A strand, a loop and a helix meet at this site on the ribosomal subunit interface protein. Greasy side chains lie among polar ones and backbone groups, so a binder faces a mixed chemical problem: covering nonpolar surface without stranding groups that need hydrogen bonds.

The target sequence: MNVQIQTVHFDADSKLIDHVNKKIQKLNTFYDRIVSVDVFLKLDNIAHQIKDKIAEIKVRVPRQDLFVKHESKSFEESFDLAFDSLVAQIKKQKEKKFQ

The starting binder, a nanobody: QVQLVESGGGLVQAGGSLRLACIASGRTFSLEMMAWFRQAPGKEREFVAAILTKSPFTYYGESVKGRFTISRDNAKNTVYLQMNRLKPEDTAVYFCAAATKASLGPNIAAKMDFWGQGTQVTVSS

This is the structural model for those sequences.
């Protein structure tokens, strides 16, 4: 599983990078055929916007790409919410295989 | 208190490959990230690739993604840059850099604490 993290309009510090890496490493416990994960952390430059910190996660699996996005006032929160949405989508795909 | 020495630069034909090495010495246990940058004549220094020293994660610049691979050998305190499918626009001085705190973003170069002297890579058409 290849993992890449990219940032837009801000500098991610080591604490944020470590948090993302640890959570993404846990993805293999939910689906063992993940090819790659791309995480995008973006600061939105729109004036007066309170929820200006965006996390996007794109996951490549065989035959399909999964994509989730969340925004809030902190990158850690946005990433955690996106990650939870991603895990929910993975679990839903696994249930379809048993039907 | 950290010294970085690059090697492996040279002249190569377009489409060819080259492997750069960066050997770190001194207080290397304090490093969280090592990276490669490049600077072509008359251009700004460009981020190429980075690797964390304590996890397997890597980061690439858009212009080299899919062609270049960064890797490390912790036993030798060495970071490598494998450059494949080289193009004339890859011609530059390549610099190894290292930081005690990992940071990724538009100011990554300003966050590096240590720099090597650079090694020339020239790609002819």
């Amino acid at each position: 599983m290849n993992v890449q993290i990219q940032t837009v309009h801000f500098d991610a510090d080591s604490k944020l990078i470590d948090h993302v890496n640890k959570k993404i490493q846990k993805l293999n416990t939910f689906y063992d055929r993940i090819v790659s994960v791309d995480v995008f952390l973006k600061l939105d430059n729109i004036a007066h916007q309170i929820k200006d910190k965006i996390a996007e996660i794109k996951v490549r699996v065989p035959r399909q790409d999964l994509f989730v996005k969340h925004e809030s006032k902190s990158f850690e929160e946005s990433f955690d919410l996106a990650f939870d949405s991603l895990v929910a989508q993975i679990k839903k795909q696994k249930e379809k295989k048993f039907q | 208190q950290v010294q970085l020495v690059e090697s492996g630069g040279g002249l190569v034909q377009a489409g060819g490959s080259l492997r750069l090495a960066c050997i770190a010495s001194g207080r290397t246990f304090s490093l969280e990230m090592m990276a490669w940058f490049r600077q072509a004549p008359g251009k700004e220094r460009e981020f190429v690739a980075a690797i964390l020293t304590k996890s397997p994660f890597t980061y690439y610049g858009e212009s080299v993604k899919g062609r270049f691979t960064i890797s490390r050998d912790n036993a030798k305190n060495t970071v490598y840059l494998q450059m494949n499918r080289l193009k004339p626009e890859d011609t530059a001085v390549y610099f190894c850099a290292a930081a005690t705190k990992a940071s990724l973003g538009p100011n990554i170069a300003a966050k590096m604490d240590f720099w090597g002297q650079g090694t020339q890579v020239t790609v002819s058409s």

All structures here are modelled, and every effect on binding is a prediction drawn from them, not a measurement. Residues are numbered sequentially along each chain, not by an antibody scheme. Every swap is in the binder, and each candidate is compared with the incumbent, the best design so far.

## Position 57 in CDR2

Q: What does Phe57Val do to the starting design?

A: It is predicted to stabilize the complex. The phenylalanine lies against the target's Val3, Asn21 and Gln25, whereas valine meets Ile5, Ile17 and Asn21. Binder Pro56 gains a backbone hydrogen bond with target Val3, and binder Tyr59 and Leu104 add packing, though Ala102 loses some. A small branched side chain may let CDR2 settle closer to the target's strand. Val57 is carried forward.

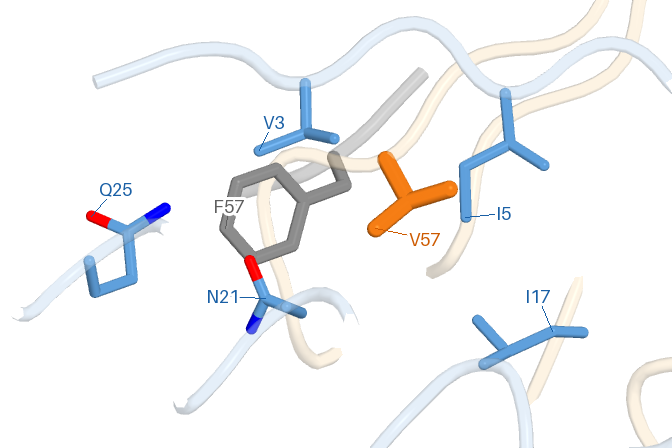
Phe57Val, with the old side chain in gray, the new one in orange, and target Val3, Ile5, Ile17, Asn21 and Gln25 in blue. Each close-up shows one of several predicted models, with close polar atoms joined by dashes; some don't hold up in repeat predictions, and the text doesn't count them.

## Position 55 in CDR2

Q: How does Ser55Ala compare?

A: It is predicted to be harmless, ranking about level with the incumbent. Serine and alanine both only graze the target's Asn21, so the hydroxyl seems to contribute little in this setting. The incumbent keeps Ser55.

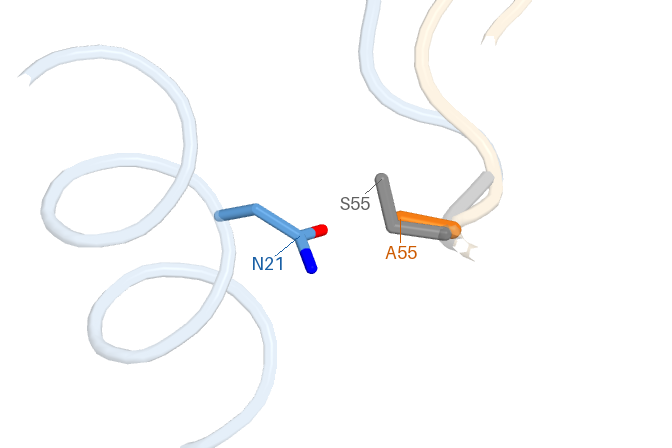
Ser55Ala beside target Asn21.

## Position 59 in CDR2

Q: What follows from Tyr59Phe?

A: The candidate ranks lower. Tyrosine rests on the target's Gln6 and hydrogen-bonds to Thr7, while the phenylalanine version cannot be placed reliably. The swap removes only a hydroxyl, which suggests that this group helps locate the ring along the polar strand. Tyr59 stays.

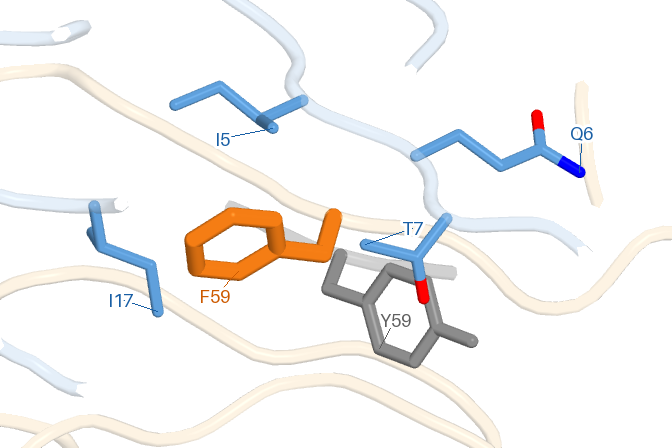
Tyr59Phe with target Ile5, Gln6, Thr7 and Ile17.

## Position 56 in CDR2

Q: How does Pro56Val fare?

A: It is predicted to destabilize the complex. Proline sits against the target's Met1 and Asn2 and makes a backbone hydrogen bond with Val3. With valine, the binding geometry is uncertain. The proline ring may hold the loop in a shape suited to that bond, and it is retained.

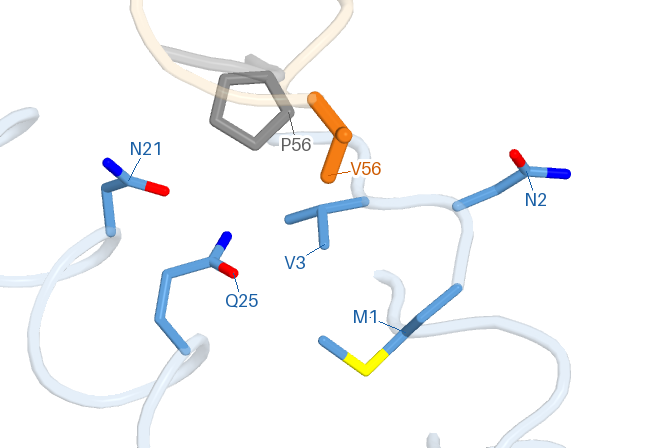
Pro56Val near target Met1, Asn2 and Val3.

## Position 106 in CDR3

Q: What is the effect of Pro106Glu?

A: The modelled interaction gets weaker. Proline only brushes the target's Thr7, Phe10 and Asp11, and the glutamate candidate has no dependable placement. Lost loop rigidity could be responsible, as could a new negative charge near Asp11. The incumbent stands.

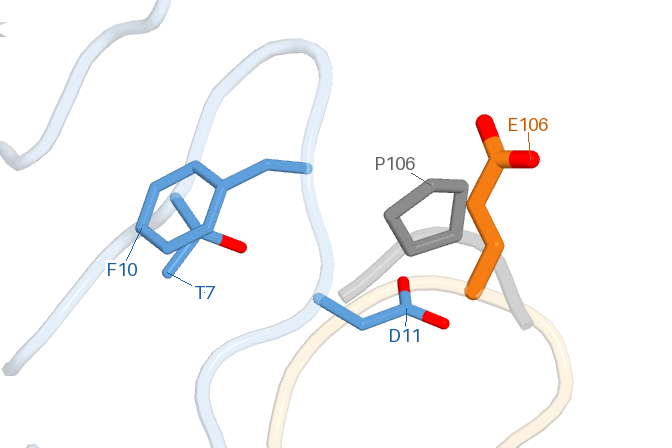
Pro106Glu with target Thr7, Phe10 and Asp11.

## Positions 55 and 105

Q: What happens with Ser55Gly/Gly105Arg?

A: The pair is predicted to be very harmful. In the incumbent, Ser55 lightly touches the target's Asn21, and Gly105 skims Thr7, Phe10 and Asp11. The candidate yields no trustworthy arrangement. Arginine may crowd a tight turn in CDR3, or glycine may loosen CDR2, but the two effects cannot be separated. Neither swap is kept.

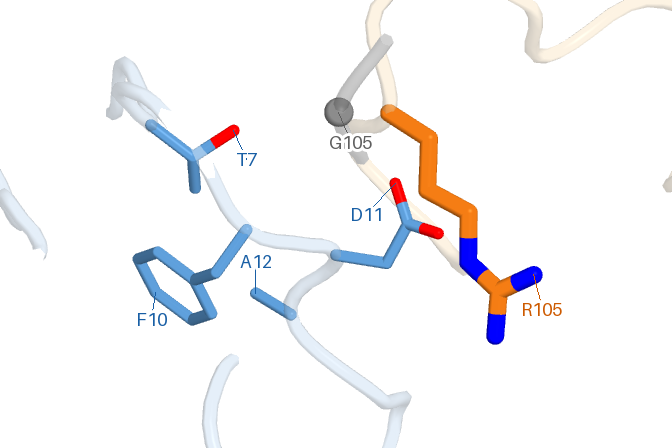
The Gly105Arg swap near target Thr7, Phe10, Asp11 and Ala12.

## Positions 104 and 110 in CDR3

Q: Where does Leu104Ile/Ala110Ser rank?

A: It ranks higher. Like leucine, isoleucine contacts the target's Ile5 and Ile17 and makes a backbone hydrogen bond with Ala12, but it also reaches Thr7. Binder Thr58 gains a hydrogen bond to the backbone of target Val3. Position 110 has no consistent target contact before or after. A better fit at 104 is plausible, though this candidate cannot apportion the credit. Both swaps join the incumbent.

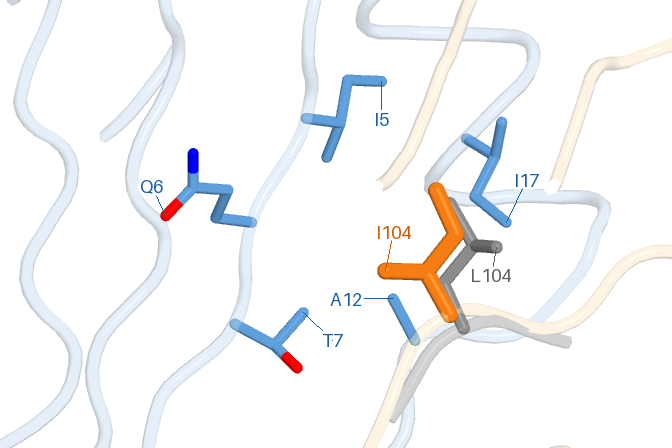
The Leu104Ile swap among target Ile5, Gln6, Thr7, Ala12 and Ile17.

## Proline at 104

Q: What does Ile104Pro do?

A: It is predicted to destabilize the complex severely, and no reliable binding mode emerges. Proline lacks isoleucine's reach toward the target's Ile5, Thr7 and Ile17. It also has no backbone NH and restricts the chain, which could disrupt the bond with Ala12. Ile104 remains.

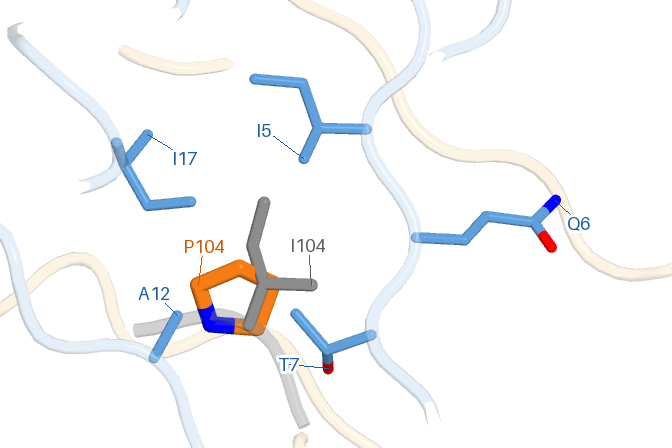
Ile104Pro with target Ile5, Thr7, Ala12 and Ile17.

## Position 107 in CDR3

Q: What follows from Asn107Ser?

A: The modelled interaction gets stronger. Both residues hydrogen-bond to the target's Asp11 through backbone and side chain, and serine gives up asparagine's packing against it. The contacts alone do not explain the gain, though a short hydroxyl may meet the carboxylate with less strain. Ser107 is carried forward.

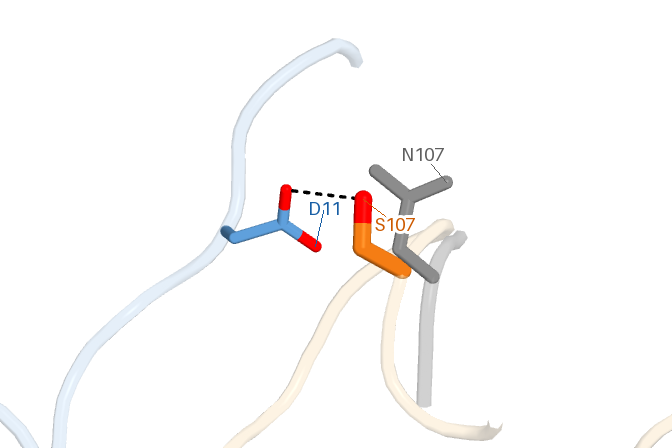
Asn107Ser beside target Asp11.

## Positions 57 and 104

Q: How does Val57Ile/Ile104Leu fare?

A: The combination is predicted to be harmful. Ile57 touches the same target residues that valine now does: Val3, Ile5 and Asn21. Leu104 keeps Ile5, Ile17 and the Ala12 bond but loses Gln6 and Thr7. Elsewhere, binder Tyr59 gains a hydrogen bond to target Thr7, while Leu52 loses its packing on Ile17 and Ser55 its bond to Asn21. Either swap could be responsible, and neither is adopted.

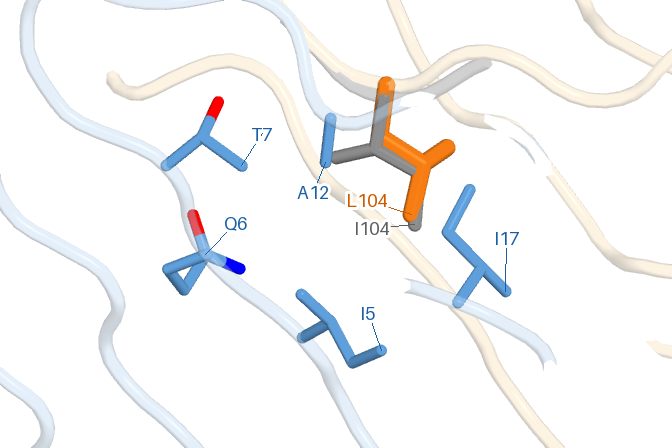
The Ile104Leu swap of this pair, with target Ile5, Gln6, Thr7, Ala12 and Ile17.

## Leucine at 104

Q: What about Ile104Leu alone?

A: This candidate also ranks lower. Leucine again misses the target's Gln6 and Thr7, and binder Leu52 comes away from Ile17. New hydrogen bonds from binder Tyr59 and Ser103 do not compensate. Because leucine and isoleucine are isomers, the preference seems to concern shape, with branching next to the backbone suiting this spot. The result supports a role for Ile104 in the earlier gain, and it stays.

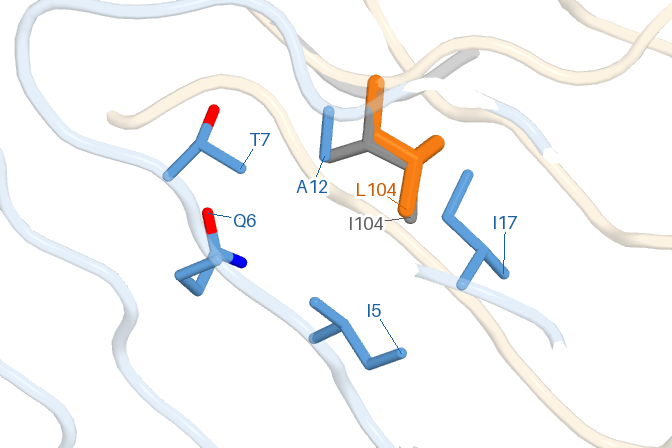
Ile104Leu alone, with target Ile5, Gln6, Thr7, Ala12 and Ile17.

## Asparagine at 104

Q: What is the effect of Ile104Asn?

A: The modelled interaction gets much weaker, and the binder's position becomes uncertain. Isoleucine covers the target's Ile5 and Ile17, where the strand meets the helix. An amide there would probably shed water without finding replacement hydrogen bonds. The incumbent is unchanged.

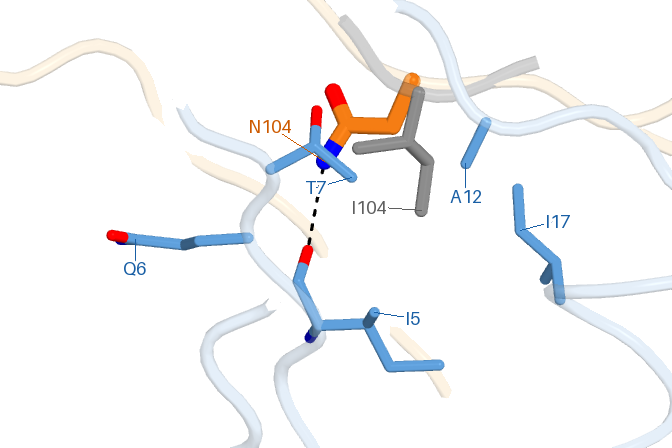
Ile104Asn with target Ile5, Thr7, Ala12 and Ile17.

## Valine at 104

Q: How does Ile104Val compare?

A: It ranks far lower. Valine preserves contact with the target's Thr7 and Ile17 and the backbone bond with Ala12, and binder Ser103 adds a hydrogen bond to Ala12. Being one carbon shorter, however, valine no longer reaches Ile5 or Gln6. Branching near the backbone is apparently not enough without the length, so isoleucine is retained.

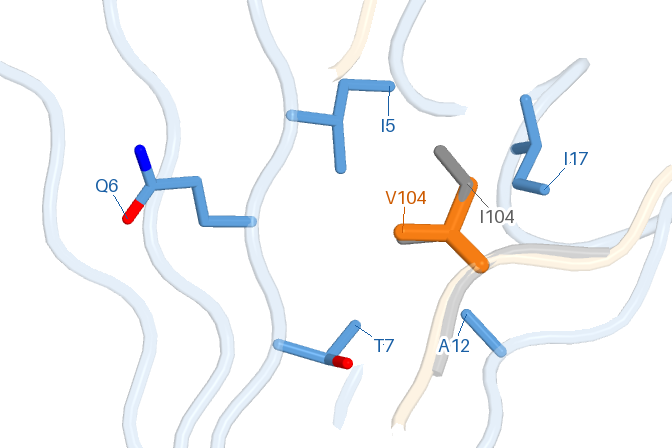
Ile104Val among target Ile5, Gln6, Thr7, Ala12 and Ile17.

## Position 55 revisited

Q: What does Ser55Ala do in the present incumbent?

A: It is predicted to be very helpful. Serine now hydrogen-bonds to the target's Asn21, which alanine merely grazes. Binder Pro56 regains its packing on target Met1 and its backbone bond with Val3, while Leu52 loses contact with Ile17 and Thr58 loses a hydrogen bond to Val3. Releasing Asn21 may let CDR2 sit better along the strand. The same swap was neutral before Ile104, Ser107 and Ser110 arrived, so its value appears to depend on the rest of the binder. Ala55 enters the incumbent.

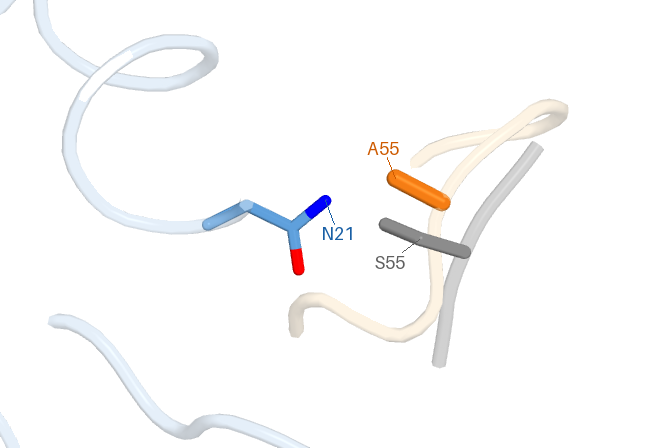
Ser55Ala in the updated binder, beside target Asn21.

## Position 108 in CDR3

Q: What happens with Ile108Arg?

A: It is predicted to destabilize the complex greatly. Isoleucine has only a glancing contact with the target's Asp11, and although arginine could in principle pair with that acid, the model finds no convincing placement. So slight a contact does not explain the loss. Ile108 may instead support the fold of CDR3, and it is kept.

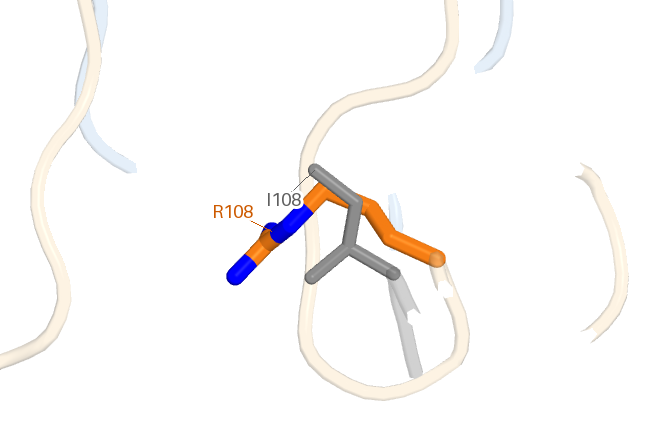
Ile108Arg, with no target residue near enough to be drawn.

## Histidine at 104

Q: Where does Ile104His rank?

A: It falls far below the incumbent. Isoleucine fits against the target's Ile5, Thr7 and Ile17, whereas the histidine candidate has no well-defined binding mode. A flat, polar ring probably matches neither the shape nor the largely greasy character of this patch. Ile104 stays.

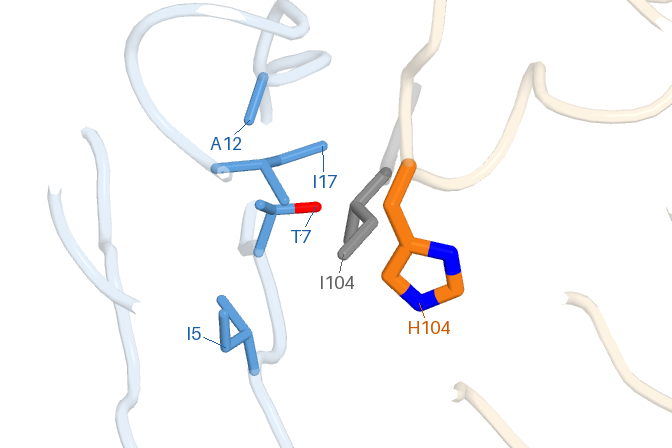
Ile104His with target Ile5, Thr7, Ala12 and Ile17.

## Tyrosine at 106

Q: What follows from Pro106Tyr?

A: The swap is predicted to be very harmful. Proline now rests on the target's Asp11, while the tyrosine candidate cannot be positioned with confidence. Since an acid and a neutral aromatic both do worse here, proline's compact, rigid ring is the likelier explanation than charge alone. Pro106 is retained.

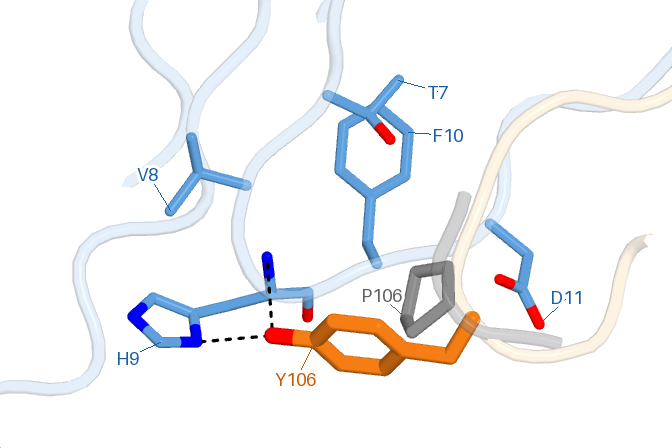
Pro106Tyr near target Thr7, Val8, His9, Phe10 and Asp11.

## What this target wants

The best design overall carries Ser55Ala/Phe57Val/Leu104Ile/Asn107Ser/Ala110Ser. It ranks far higher than the start, and its interface is predicted with confidence.

Its sequence: QVQLVESGGGLVQAGGSLRLACIASGRTFSLEMMAWFRQAPGKEREFVAAILTKAPVTYYGESVKGRFTISRDNAKNTVYLQMNRLKPEDTAVYFCAAATKASIGPSIASKMDFWGQGTQVTVSS

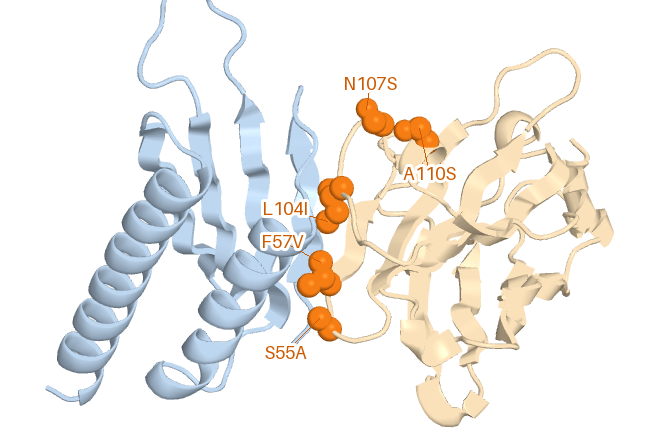
The whole final complex, with the target in pale blue, the binder in pale orange and the side chains that differ from the start as orange spheres.

The predictions favor a binder that follows the target's backbone with compact side chains. Along the strand, binder Pro56 and Thr58 make backbone hydrogen bonds with target Val3, Thr58 also with Ile5, and framework Tyr60 with Gln6. Position 57 favors a small, branched, nonpolar residue against target Ile5 and Asn21. Position 59 prefers tyrosine to phenylalanine, and 55 prefers alanine once the CDR3 swaps are in place.

In CDR3, the predictions favor isoleucine at 104, spanning the target's Ile5, Thr7 and Ile17 while its backbone bonds with Ala12. Binder Ala102 adds a backbone bond with target Ser14. Target Asp11 is best met by a rigid proline at 106 and a small hydrogen-bonding serine at 107. Ser110 has no demonstrated role of its own.

The models argue against replacing the proline at 56 or 106, against shorter, polar or differently shaped residues at 104, and against arginine at 108. An extra hydrogen bond is no guarantee of predicted improvement, since several candidates gain one and still rank lower.